Q: Which surface of the target does this binder cover? The target is the Smr domain-containing protein from Brachyspira, possibly one domain of it, and the binder is a nanobody. Residues are numbered sequentially along each chain shown.
Target sequence: MLNKYDFHGKSAKETKLELINILETLINNNFSNSIEIVFGRGLHSINNKPILRHVVIRVVKKYKKIGHIKKYFLRKRTLGGSIIVRLYNQ
Starting nanobody: EVQLVESGGGLVQAGGFLRLSCELRGSTSNLYYVAWFRQAPGKEREFVAGMFASTNYAEFVKGRFTISRDNAKSTVYLQMSSLKPEDTAIYFCARGNYYTSRPTASDLDYWGRGTQVTVSS

Predicted starting complex, target first:
């Protein structure tokens, strides 16, 4: 089951567009499990990955508000470098 | 059981064209990442192209190859153009549960046996 999506090393624009395409594909195929979205910890936060974290969370919050996402949380095992997202079935 | 069967390899002159096919058998879903890798003699397998909701390509492709899929036929294609002798390799189709822009061989779960592409100068 395709449940892990790694955007590490991508631009903010690429990440937003691809994540939206992925979420729409999963929703249209009635995917109802958890997925992991990886964007990295942003160890060089000024010039790197904190932008991706904010982009991902903004997209996920939008899809939660409109009813497609049940919950999401930062994954402790990756020290906040990824989130787990639970999609609603149907 | 998931099986991947590559075809379409062969001998072609530099500048030529070739289309590789990968039939995915035994799948009950179209929710998977699929990728092409290649391996030249004495080298490690390297990523060529992959797709799920979007496509991604290795830098060396430089627009010469196009990955596509036909879900009705459960088949993935690699259209290769402007072929160079450096493209000579065994080309493998692979499938995984991990979407990434820079997959390594360890990121894929199922592999075909490969198809030989030989580009003569």
């Amino acid at each position: 089951m395709l449940n892990k999506y790694d955007f590490h090393g991508k631009s903010a624009k690429e990440t937003k567009l691809e994540l939206i395409n992925i979420l729409e594909t999963l929703i249209n195929n009635n995917f109802s499990n958890s997925i992991e979205i990886v964007f990295g910890r942003g160890l060089h936060s000024i010039n790197n990955k904190p932008i991706l974290r904010h982009v991902v969370i903004r997209v996920v919050k939008k899809y939660k508000k409109i009813g497609h996402i049940k919950k999401y949380f930062l994954r402790k095992r990756t020290l906040g470098g990824s989130i787990i997202v639970r999609l609603y079935n149907q | 059981e998931v099986q991947l069967v590559e075809s379409g390899g062969g001998l072609v002159q530099a500048g030529g064209f070739l289309r590789l096919s990968c039939e995915l058998r035994g799948s009950t879903s179209n929710l998977y990442y699929v990728a092409w890798f290649r391996q030249a003699p004495g080298k490690e397998r390297e990523f060529v192209a992959g797709m799920f909701a979007s496509t991604n390509y290795a830098e060396f492709v430089k627009g010469r190859f196009t990955i596509s899929r036909d879900n009705a036929k459960s088949t993935v294609y690699l259209q290769m153009s402007s072929l160079k002798p450096e493209d000579t390799a065994i080309y493998f189709c692979a499938r995984g549960n991990y979407y990434t822009s820079r997959p390594t061989a360890s990121d894929l779960d199922y592999w075909g046996r490969g198809t030989q592409v030989t580009v003569s100068s």

A: It covers the target's first residues, M1 to F7, with K10 nearby, and one face of the helix running from L17 to N29, ending at F31. The patch is mixed. L2, Y5, I22, L26 and F31 offer greasy surface, while K4, D6, K10 and E18 bring charge. Everything said here about structure or binding comes from a structure prediction model, not from a laboratory test.

In the starting design, CDR1 places L31 against the target's L26, N29 and F31, and Y33 against L2. In CDR2, F52 covers L2, Y5, I22 and T25, and A53 rests on N21 and I22. CDR3 does the most. N97 hydrogen-bonds to the backbone of M1 and pairs backbone to backbone with N3. Y98 lies on K4 and D6 and hydrogen-bonds to D6. Y99 pairs through its backbone with K4 and D6, packs on Y5, F7 and I22, and hydrogen-bonds to K10 and E18. S101 sits against K10.

Q: Take that design as the parent sequence. What happens with N30A in CDR1 together with Y98W in CDR3?

A: The pair scores below the parent sequence, which stays in place. N30 only grazes the target's N29, whereas Y98 covers K4 and D6 and bonds to D6. With both substitutions the model cannot place the binder reliably, so no new contacts can be read. Tryptophan's extra bulk may be hard to fit at 98, but the pair doesn't separate the two effects.

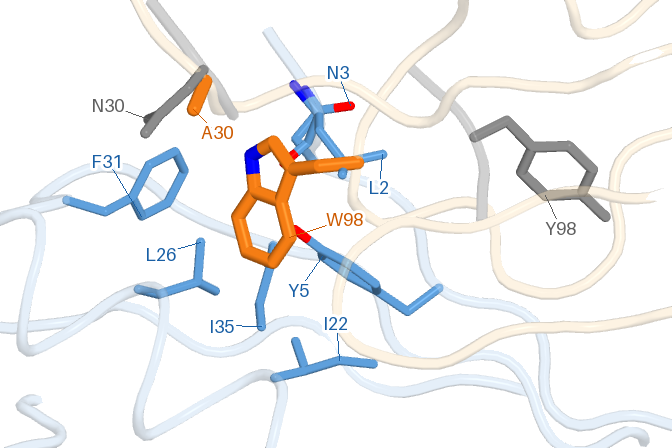
N30A and Y98W laid onto the earlier design's pose, old side chains gray and new ones orange, with target residues including L2, Y5, L26 and F31 in blue. Throughout, dashed lines are the polar contacts of just the one model drawn; the text follows the consensus of the predictions, so the two can differ.

Q: Next step, same parent sequence: N97Y and S101Q, both in CDR3?

A: This step is predicted to weaken binding greatly, so the parent sequence is kept. N97 had been holding the backbone of M1 and pairing with N3, and S101 had been resting on K10. The model gives no dependable position for the variant. Tyrosine is much larger than asparagine and may not fit so close to M1, though S101Q could share the blame.

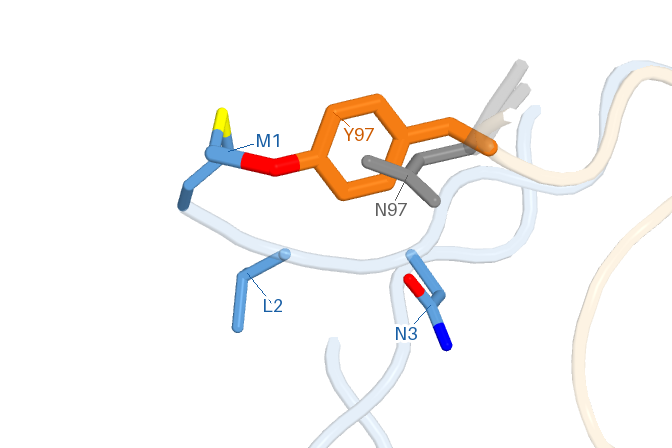
N97Y beside target residues M1, L2 and N3.

Q: And L31I in CDR1 with N97I in CDR3?

A: Affinity is expected to be much reduced, and the parent sequence stands. L31 packs on the target's L26, N29 and F31, and N97 bonds to M1's backbone. Where the altered binder would sit is unclear. Isoleucine's side chain cannot hydrogen-bond, so the link from position 97 to M1 is probably lost. L31I is the milder swap, one greasy side chain for another of equal size, but its own effect is not isolated.

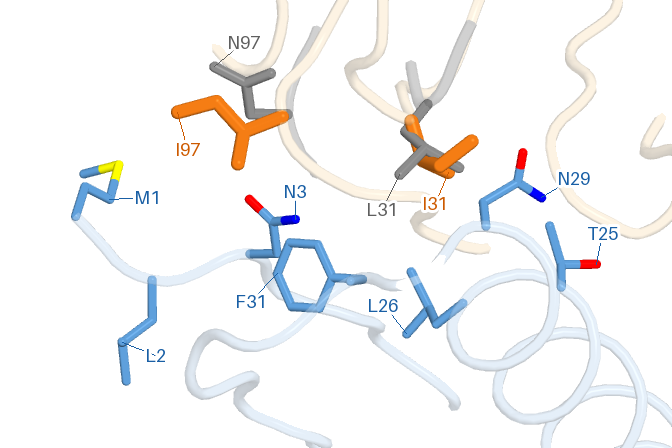
L31I and N97I, with target residues M1, L2, N3, L26, N29 and F31 among those drawn.

Q: What do Y99N and T100D do, side by side in CDR3?

A: They score far below the parent sequence and are dropped. Y99 has the richest set of contacts in the interface, reaching Y5, F7, I22, K10 and E18, while T100 merely touches D6. The model finds no trustworthy arrangement for the variant. A likely reason is that asparagine has no aromatic ring to cover Y5 and I22. How much T100D adds is unknown.

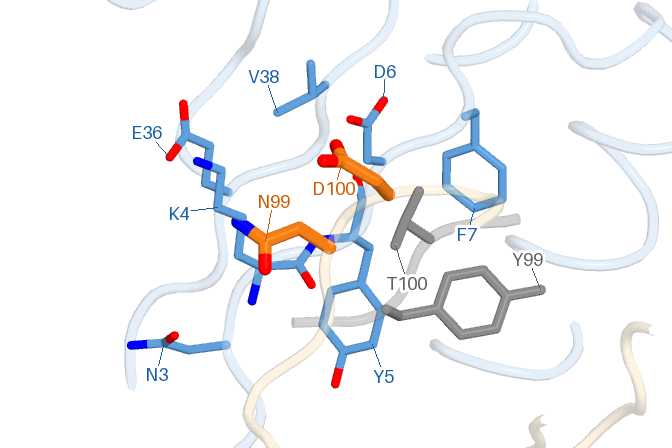
Y99N and T100D laid onto the earlier design's pose, near target residues K4, Y5, D6 and F7.

Q: Now S54G in CDR2 with Y99L in CDR3?

A: Binding is predicted to weaken severely, and the parent sequence is unchanged. S54 makes only light contact with E18 and N21, so there is little there to lose. At 99, leucine keeps some greasy character but has no hydroxyl, so it presumably cannot replace tyrosine's hydrogen bonds to K10 and E18. The predicted pose is too uncertain to show what remains.

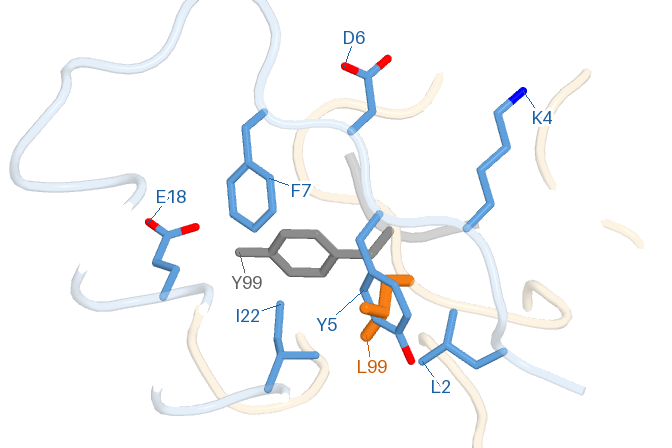
Y99L laid onto the earlier design's pose, with target residues including Y5, F7, E18 and I22.

Q: What about Y32K in CDR1 and F52L in CDR2?

A: The variant falls far below the parent sequence, which is retained. Y32 just touches L2. F52 is a larger contributor, its ring lying over L2, Y5, I22 and T25. No settled pose emerges after the change. Leucine is smaller than phenylalanine and probably covers less of that greasy patch, while Y32K adds a positive charge whose share can't be judged.

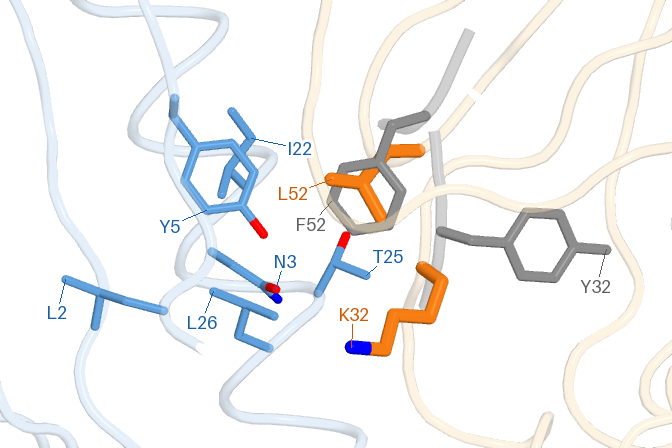
Y32K and F52L near target residues L2, Y5, I22, T25 and L26.

Q: Next, Y98T and R102Y, both in CDR3?

A: This pair scores above the parent sequence, and both substitutions are carried forward. T98 still packs on K4 but gives up the contact and hydrogen bond with D6. R102 had no steady contact, and Y102 only grazes K10. Elsewhere, S101 gains a hydrogen bond to K10, and Y99 loses its packing on F7. Removing arginine's positive charge near K10 may help, but the step doesn't show which substitution matters more.

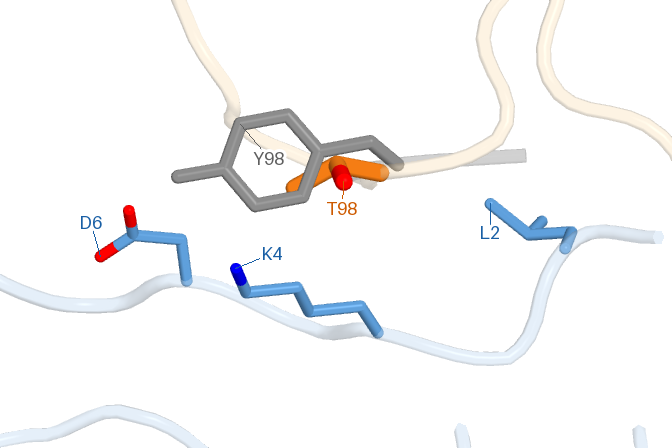
Y98T near target residues L2, K4 and D6.

Q: With T98 and Y102 now in the parent sequence, what do Y33M in CDR1 and N97F in CDR3 do?

A: They are expected to reduce affinity sharply, so neither is kept. Y33 packs on L2, and N97 holds M1's backbone while its own backbone pairs with N3. The model loses confidence in how the variant docks. Phenylalanine has no polar group with which to replace asparagine's bond to M1, a plausible source of trouble, although Y33M changes at the same time.

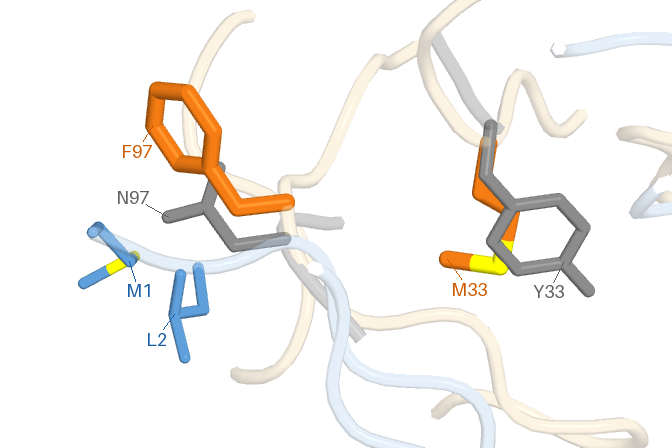
Y33M and N97F beside target residues M1 and L2.

Q: And G96V with Y99V, again in CDR3?

A: The result is a large predicted loss of binding, and the parent sequence remains. G96 lightly touches L2. Y99 at this point packs on Y5 and I22, bonds to E18 and pairs by its backbone with K4 and D6. Valine is small and nonpolar, so it likely offers neither the ring's coverage nor the bond to E18. The variant has no reliable pose, and G96V may contribute too.

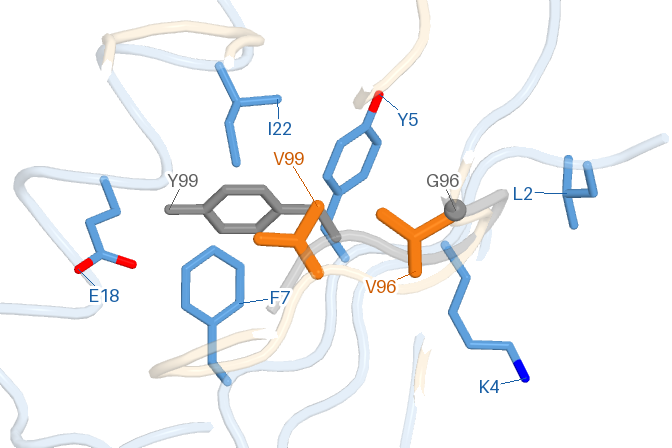
G96V and Y99V near target residues L2, Y5, E18 and I22.

Q: Turning to CDR2, what do S54D and N56H do?

A: Together they are predicted to strengthen binding, and both join the parent sequence. S54 had only brushed N21. D54 packs on that residue and hydrogen-bonds to it. N56 had no steady contact, while H56 lightly touches E18. The new bond between D54 and the polar N21 is the clearest candidate for the gain, but N56H came with it, so the credit stays shared.

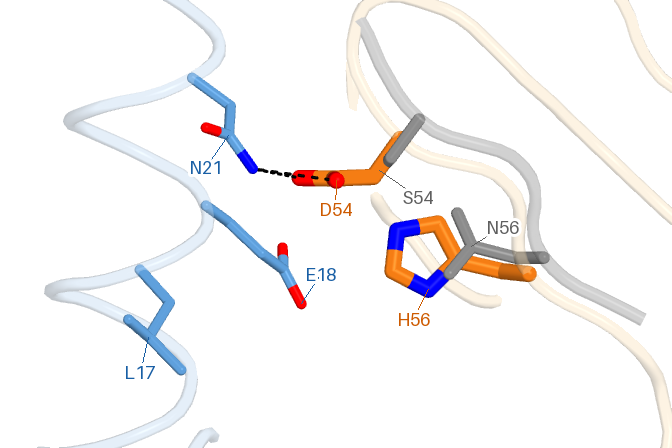
S54D and N56H beside target residues L17, E18 and N21.

Q: From that updated parent sequence, what about A53V in CDR2 with T98I in CDR3?

A: The pair scores far below it and is rejected. A53 is a small residue resting on N21 and I22, and T98 packs on K4. No firm pose is predicted for the variant. Isoleucine lacks threonine's hydroxyl, and a purely greasy side chain may suit the charged K4 poorly. Valine's added size at 53 is an equally open question.

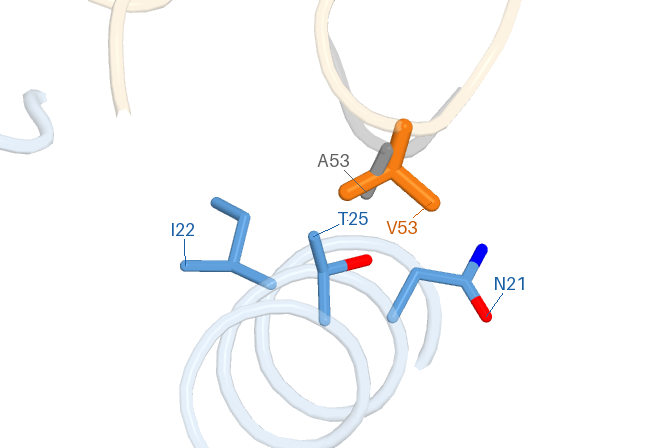
A53V near target residues N21, I22 and T25.

Q: Y32F in CDR1 with N97S in CDR3?

A: Here the model predicts weaker binding, a plain loss rather than a large one, and the parent sequence holds. The pose is readable. F32 grazes L2 just as Y32 did. S97 keeps the backbone pairing with N3 but loses the bond to M1's backbone and the packing on M1. That loss probably outweighs two gains elsewhere, a backbone pairing between L31 and L2 and packing of F52 on L26.

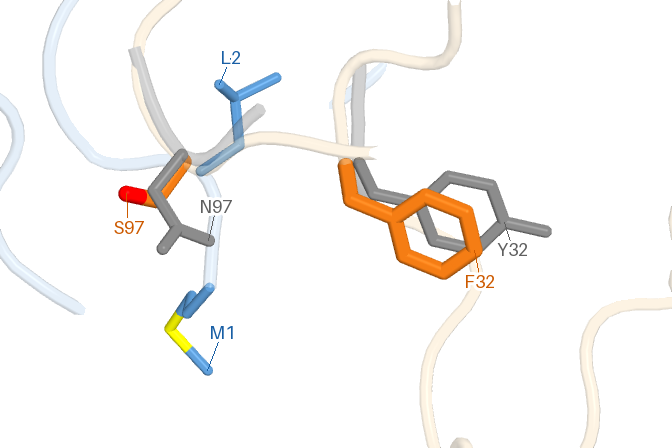
Y32F and N97S beside target residues M1 and L2.

Q: What if CDR3 takes N97E and T98Y?

A: The variant scores below the parent sequence, again by a plain margin, and is set aside. Y98 packs on both K4 and D6, one more residue than T98 reaches. E97, however, only skims M1, L2 and N3, without the hydrogen bonds that N97 made to M1 and N3. Losing those bonds seems the likelier cause. Glutamate is polar, so polarity alone does not appear to be enough at 97.

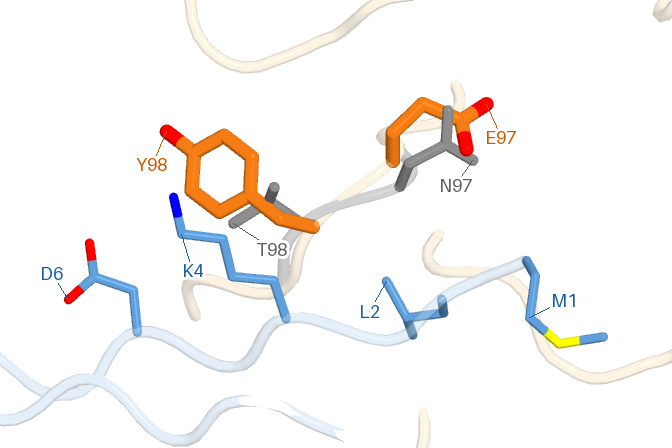
N97E and T98Y near target residues M1, L2, K4 and D6.

Q: L31H in CDR1 and Y99V in CDR3?

A: Affinity is expected to fall heavily, and the parent sequence stays. L31 packs on the target's N29 and F31. Y99 covers Y5, F7 and I22 and bonds to E18. The model offers no convincing placement once both change. Valine again removes the ring and hydroxyl of Y99, probably a serious loss, while the effect of putting the more polar histidine at 31 cannot be separated out.

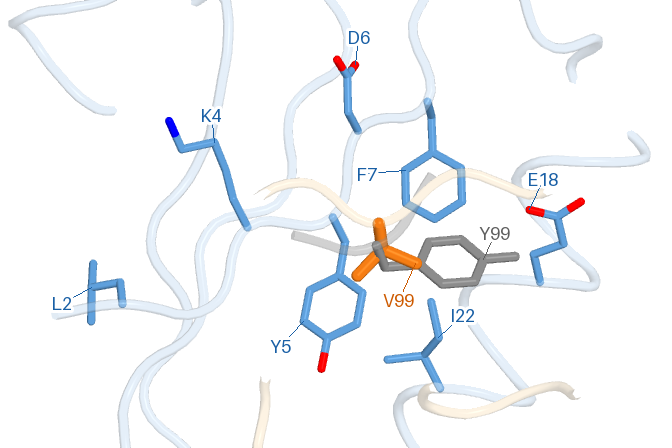
Y99V near target residues including Y5, F7, E18 and I22.

Q: Then Y102N and A105V, toward the end of CDR3?

A: This step is predicted to strengthen binding, so N102 and V105 enter the parent sequence. Their own contacts don't explain why. Y102 had barely met K10, N102 has no steady contact, and position 105 has none before or after. The changes appear elsewhere: L31 pairs by its backbone with L2, F52 reaches L26, and D54 packs on E18, while Y33 loses its packing on L2.

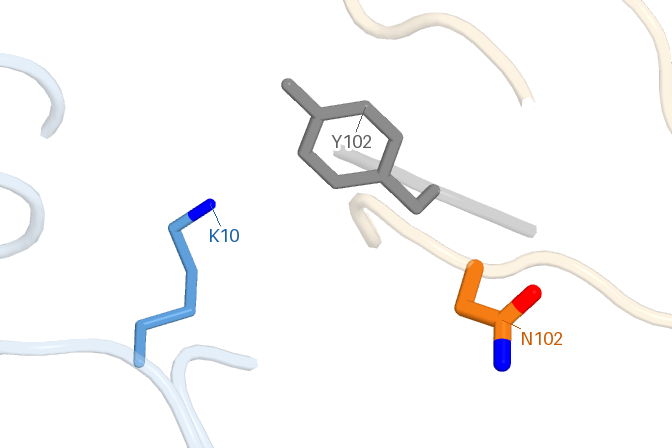
Y102N beside target residue K10.

Q: With those in place, what do T98F and S101T do in CDR3?

A: They score far below the parent sequence and go no further. T98 packs on K4, and S101 lightly touches K10. The variant's docking is left unresolved. Phenylalanine is large and has no polar group, which may suit the surroundings of K4 badly. S101T is a small change, but nothing here clears it.

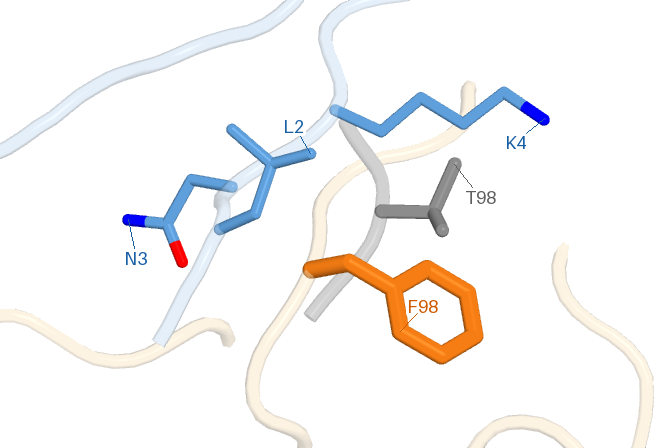
T98F near target residues L2, N3 and K4.

Q: Y33L in CDR1 with T98I in CDR3?

A: Binding is predicted to weaken by a wide margin, and the parent sequence is kept. Y33 now makes only slight contact with L2, while T98 still packs on K4. The model again can't settle the complex. As before, isoleucine's lack of a polar group near K4 is a possible reason, though Y33L might also do harm.

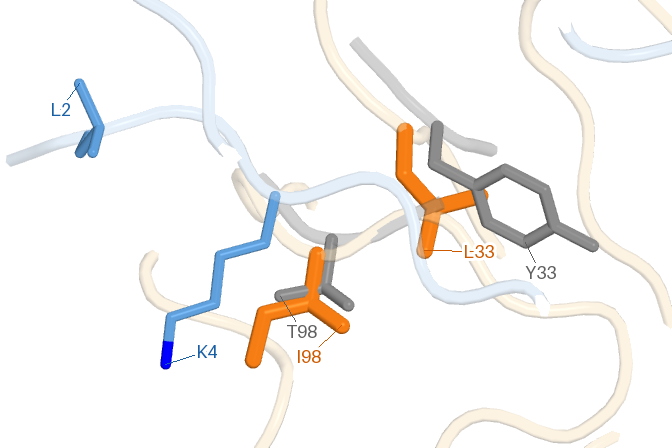
Y33L and T98I near target residues L2 and K4.

Q: What about D54G in CDR2 with S101R in CDR3?

A: It lands far below the parent sequence, even though R101 packs on K10 and E18 and forms a salt bridge with E18. G54 barely touches N21, so D54's hydrogen bond is gone. H56 also loses its bond to E18, and L31 its backbone pairing with L2, while Y33 regains packing on L2. R101 puts a positive charge close to K10, which may offset its salt bridge. The two substitutions can't be weighed separately.

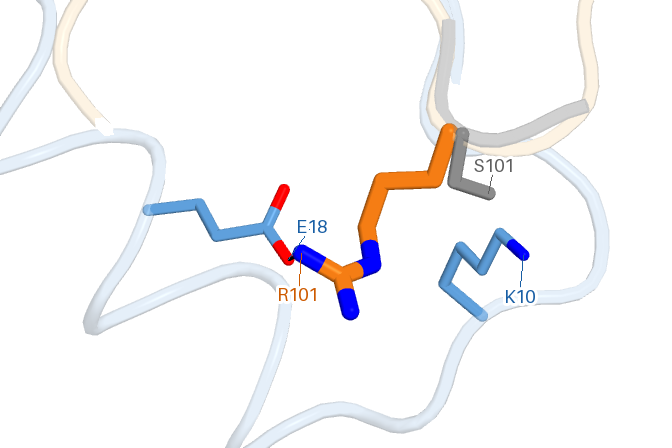
S101R near target residues K10 and E18.

Q: And Y99R with S101N, both in CDR3?

A: Affinity is expected to drop drastically, and the parent sequence is unchanged. Y99 packs on Y5, F7 and I22 and bonds to E18, while S101 barely meets K10. The variant has no well-defined pose. Arginine is long and charged but has no aromatic ring, so it probably covers the greasy residues poorly. S101N may add to the loss.

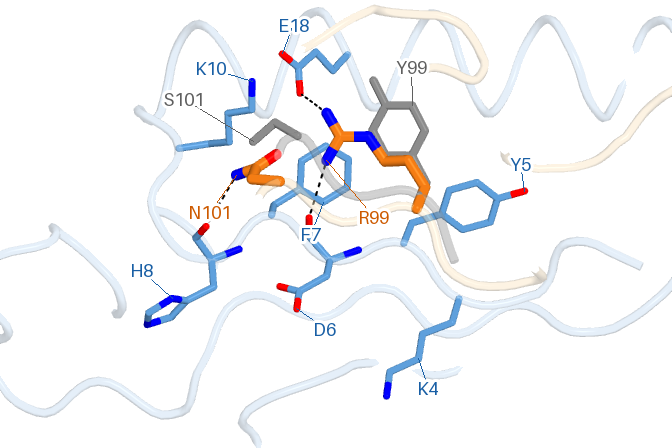
Y99R and S101N near target residues including Y5, F7, K10 and E18.

Q: Which sequence is the best overall?

A: It is the parent sequence as it now stands, carrying S54D, N56H, Y98T, R102N and A105V relative to the start. It scores far above the starting design, and its interface is predicted with confidence.
Best design: EVQLVESGGGLVQAGGFLRLSCELRGSTSNLYYVAWFRQAPGKEREFVAGMFADTHYAEFVKGRFTISRDNAKSTVYLQMSSLKPEDTAIYFCARGNTYTSNPTVSDLDYWGRGTQVTVSS

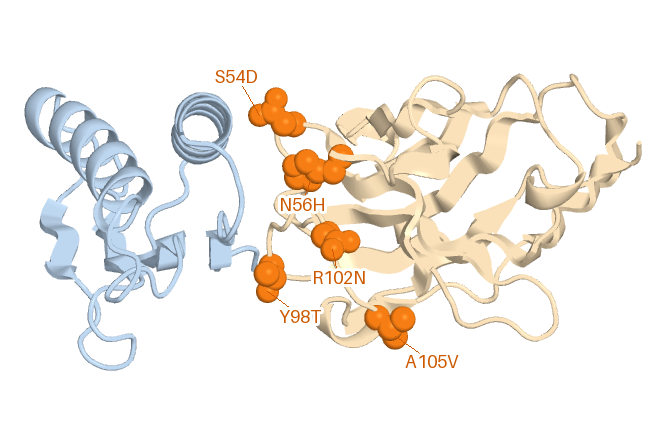
The whole final complex, target pale blue and binder pale orange, with the side chains that differ from the start as orange spheres.

Q: So what does this target want from a binder?

A: The predictions favor a tyrosine at 99 above all. Its ring covers Y5, F7 and I22, its hydroxyl can serve E18, and its backbone pairs with K4 and D6. Asparagine, leucine, valine and arginine there all came with large losses, though always beside a second substitution.

At 97 they favor asparagine, which bonds to M1's backbone. Serine and glutamate came with plain losses, and the bulkier or greasy tyrosine, isoleucine and phenylalanine with large ones, again always in pairs. At 98, a small polar threonine over K4 looks best. Isoleucine and phenylalanine are worth avoiding, and tryptophan also fared worse.

The helix side calls for greasy contacts: L31 near L26 and F31, and F52 over L2, Y5, I22 and L26. A small A53 fits beside N21 and I22. The replacements tried at these three positions all sat in much weaker variants, but none was tested alone. D54, bonding to N21, and H56, bonding to E18, appear to be useful polar additions, though they arrived together.

Near K10, the predictions give no support for replacing S101, and they favor a neutral residue over arginine at 102. The benefit of N102 and V105 remains unexplained by direct contact. Testing each substitution singly would be the natural way to settle the shared credit.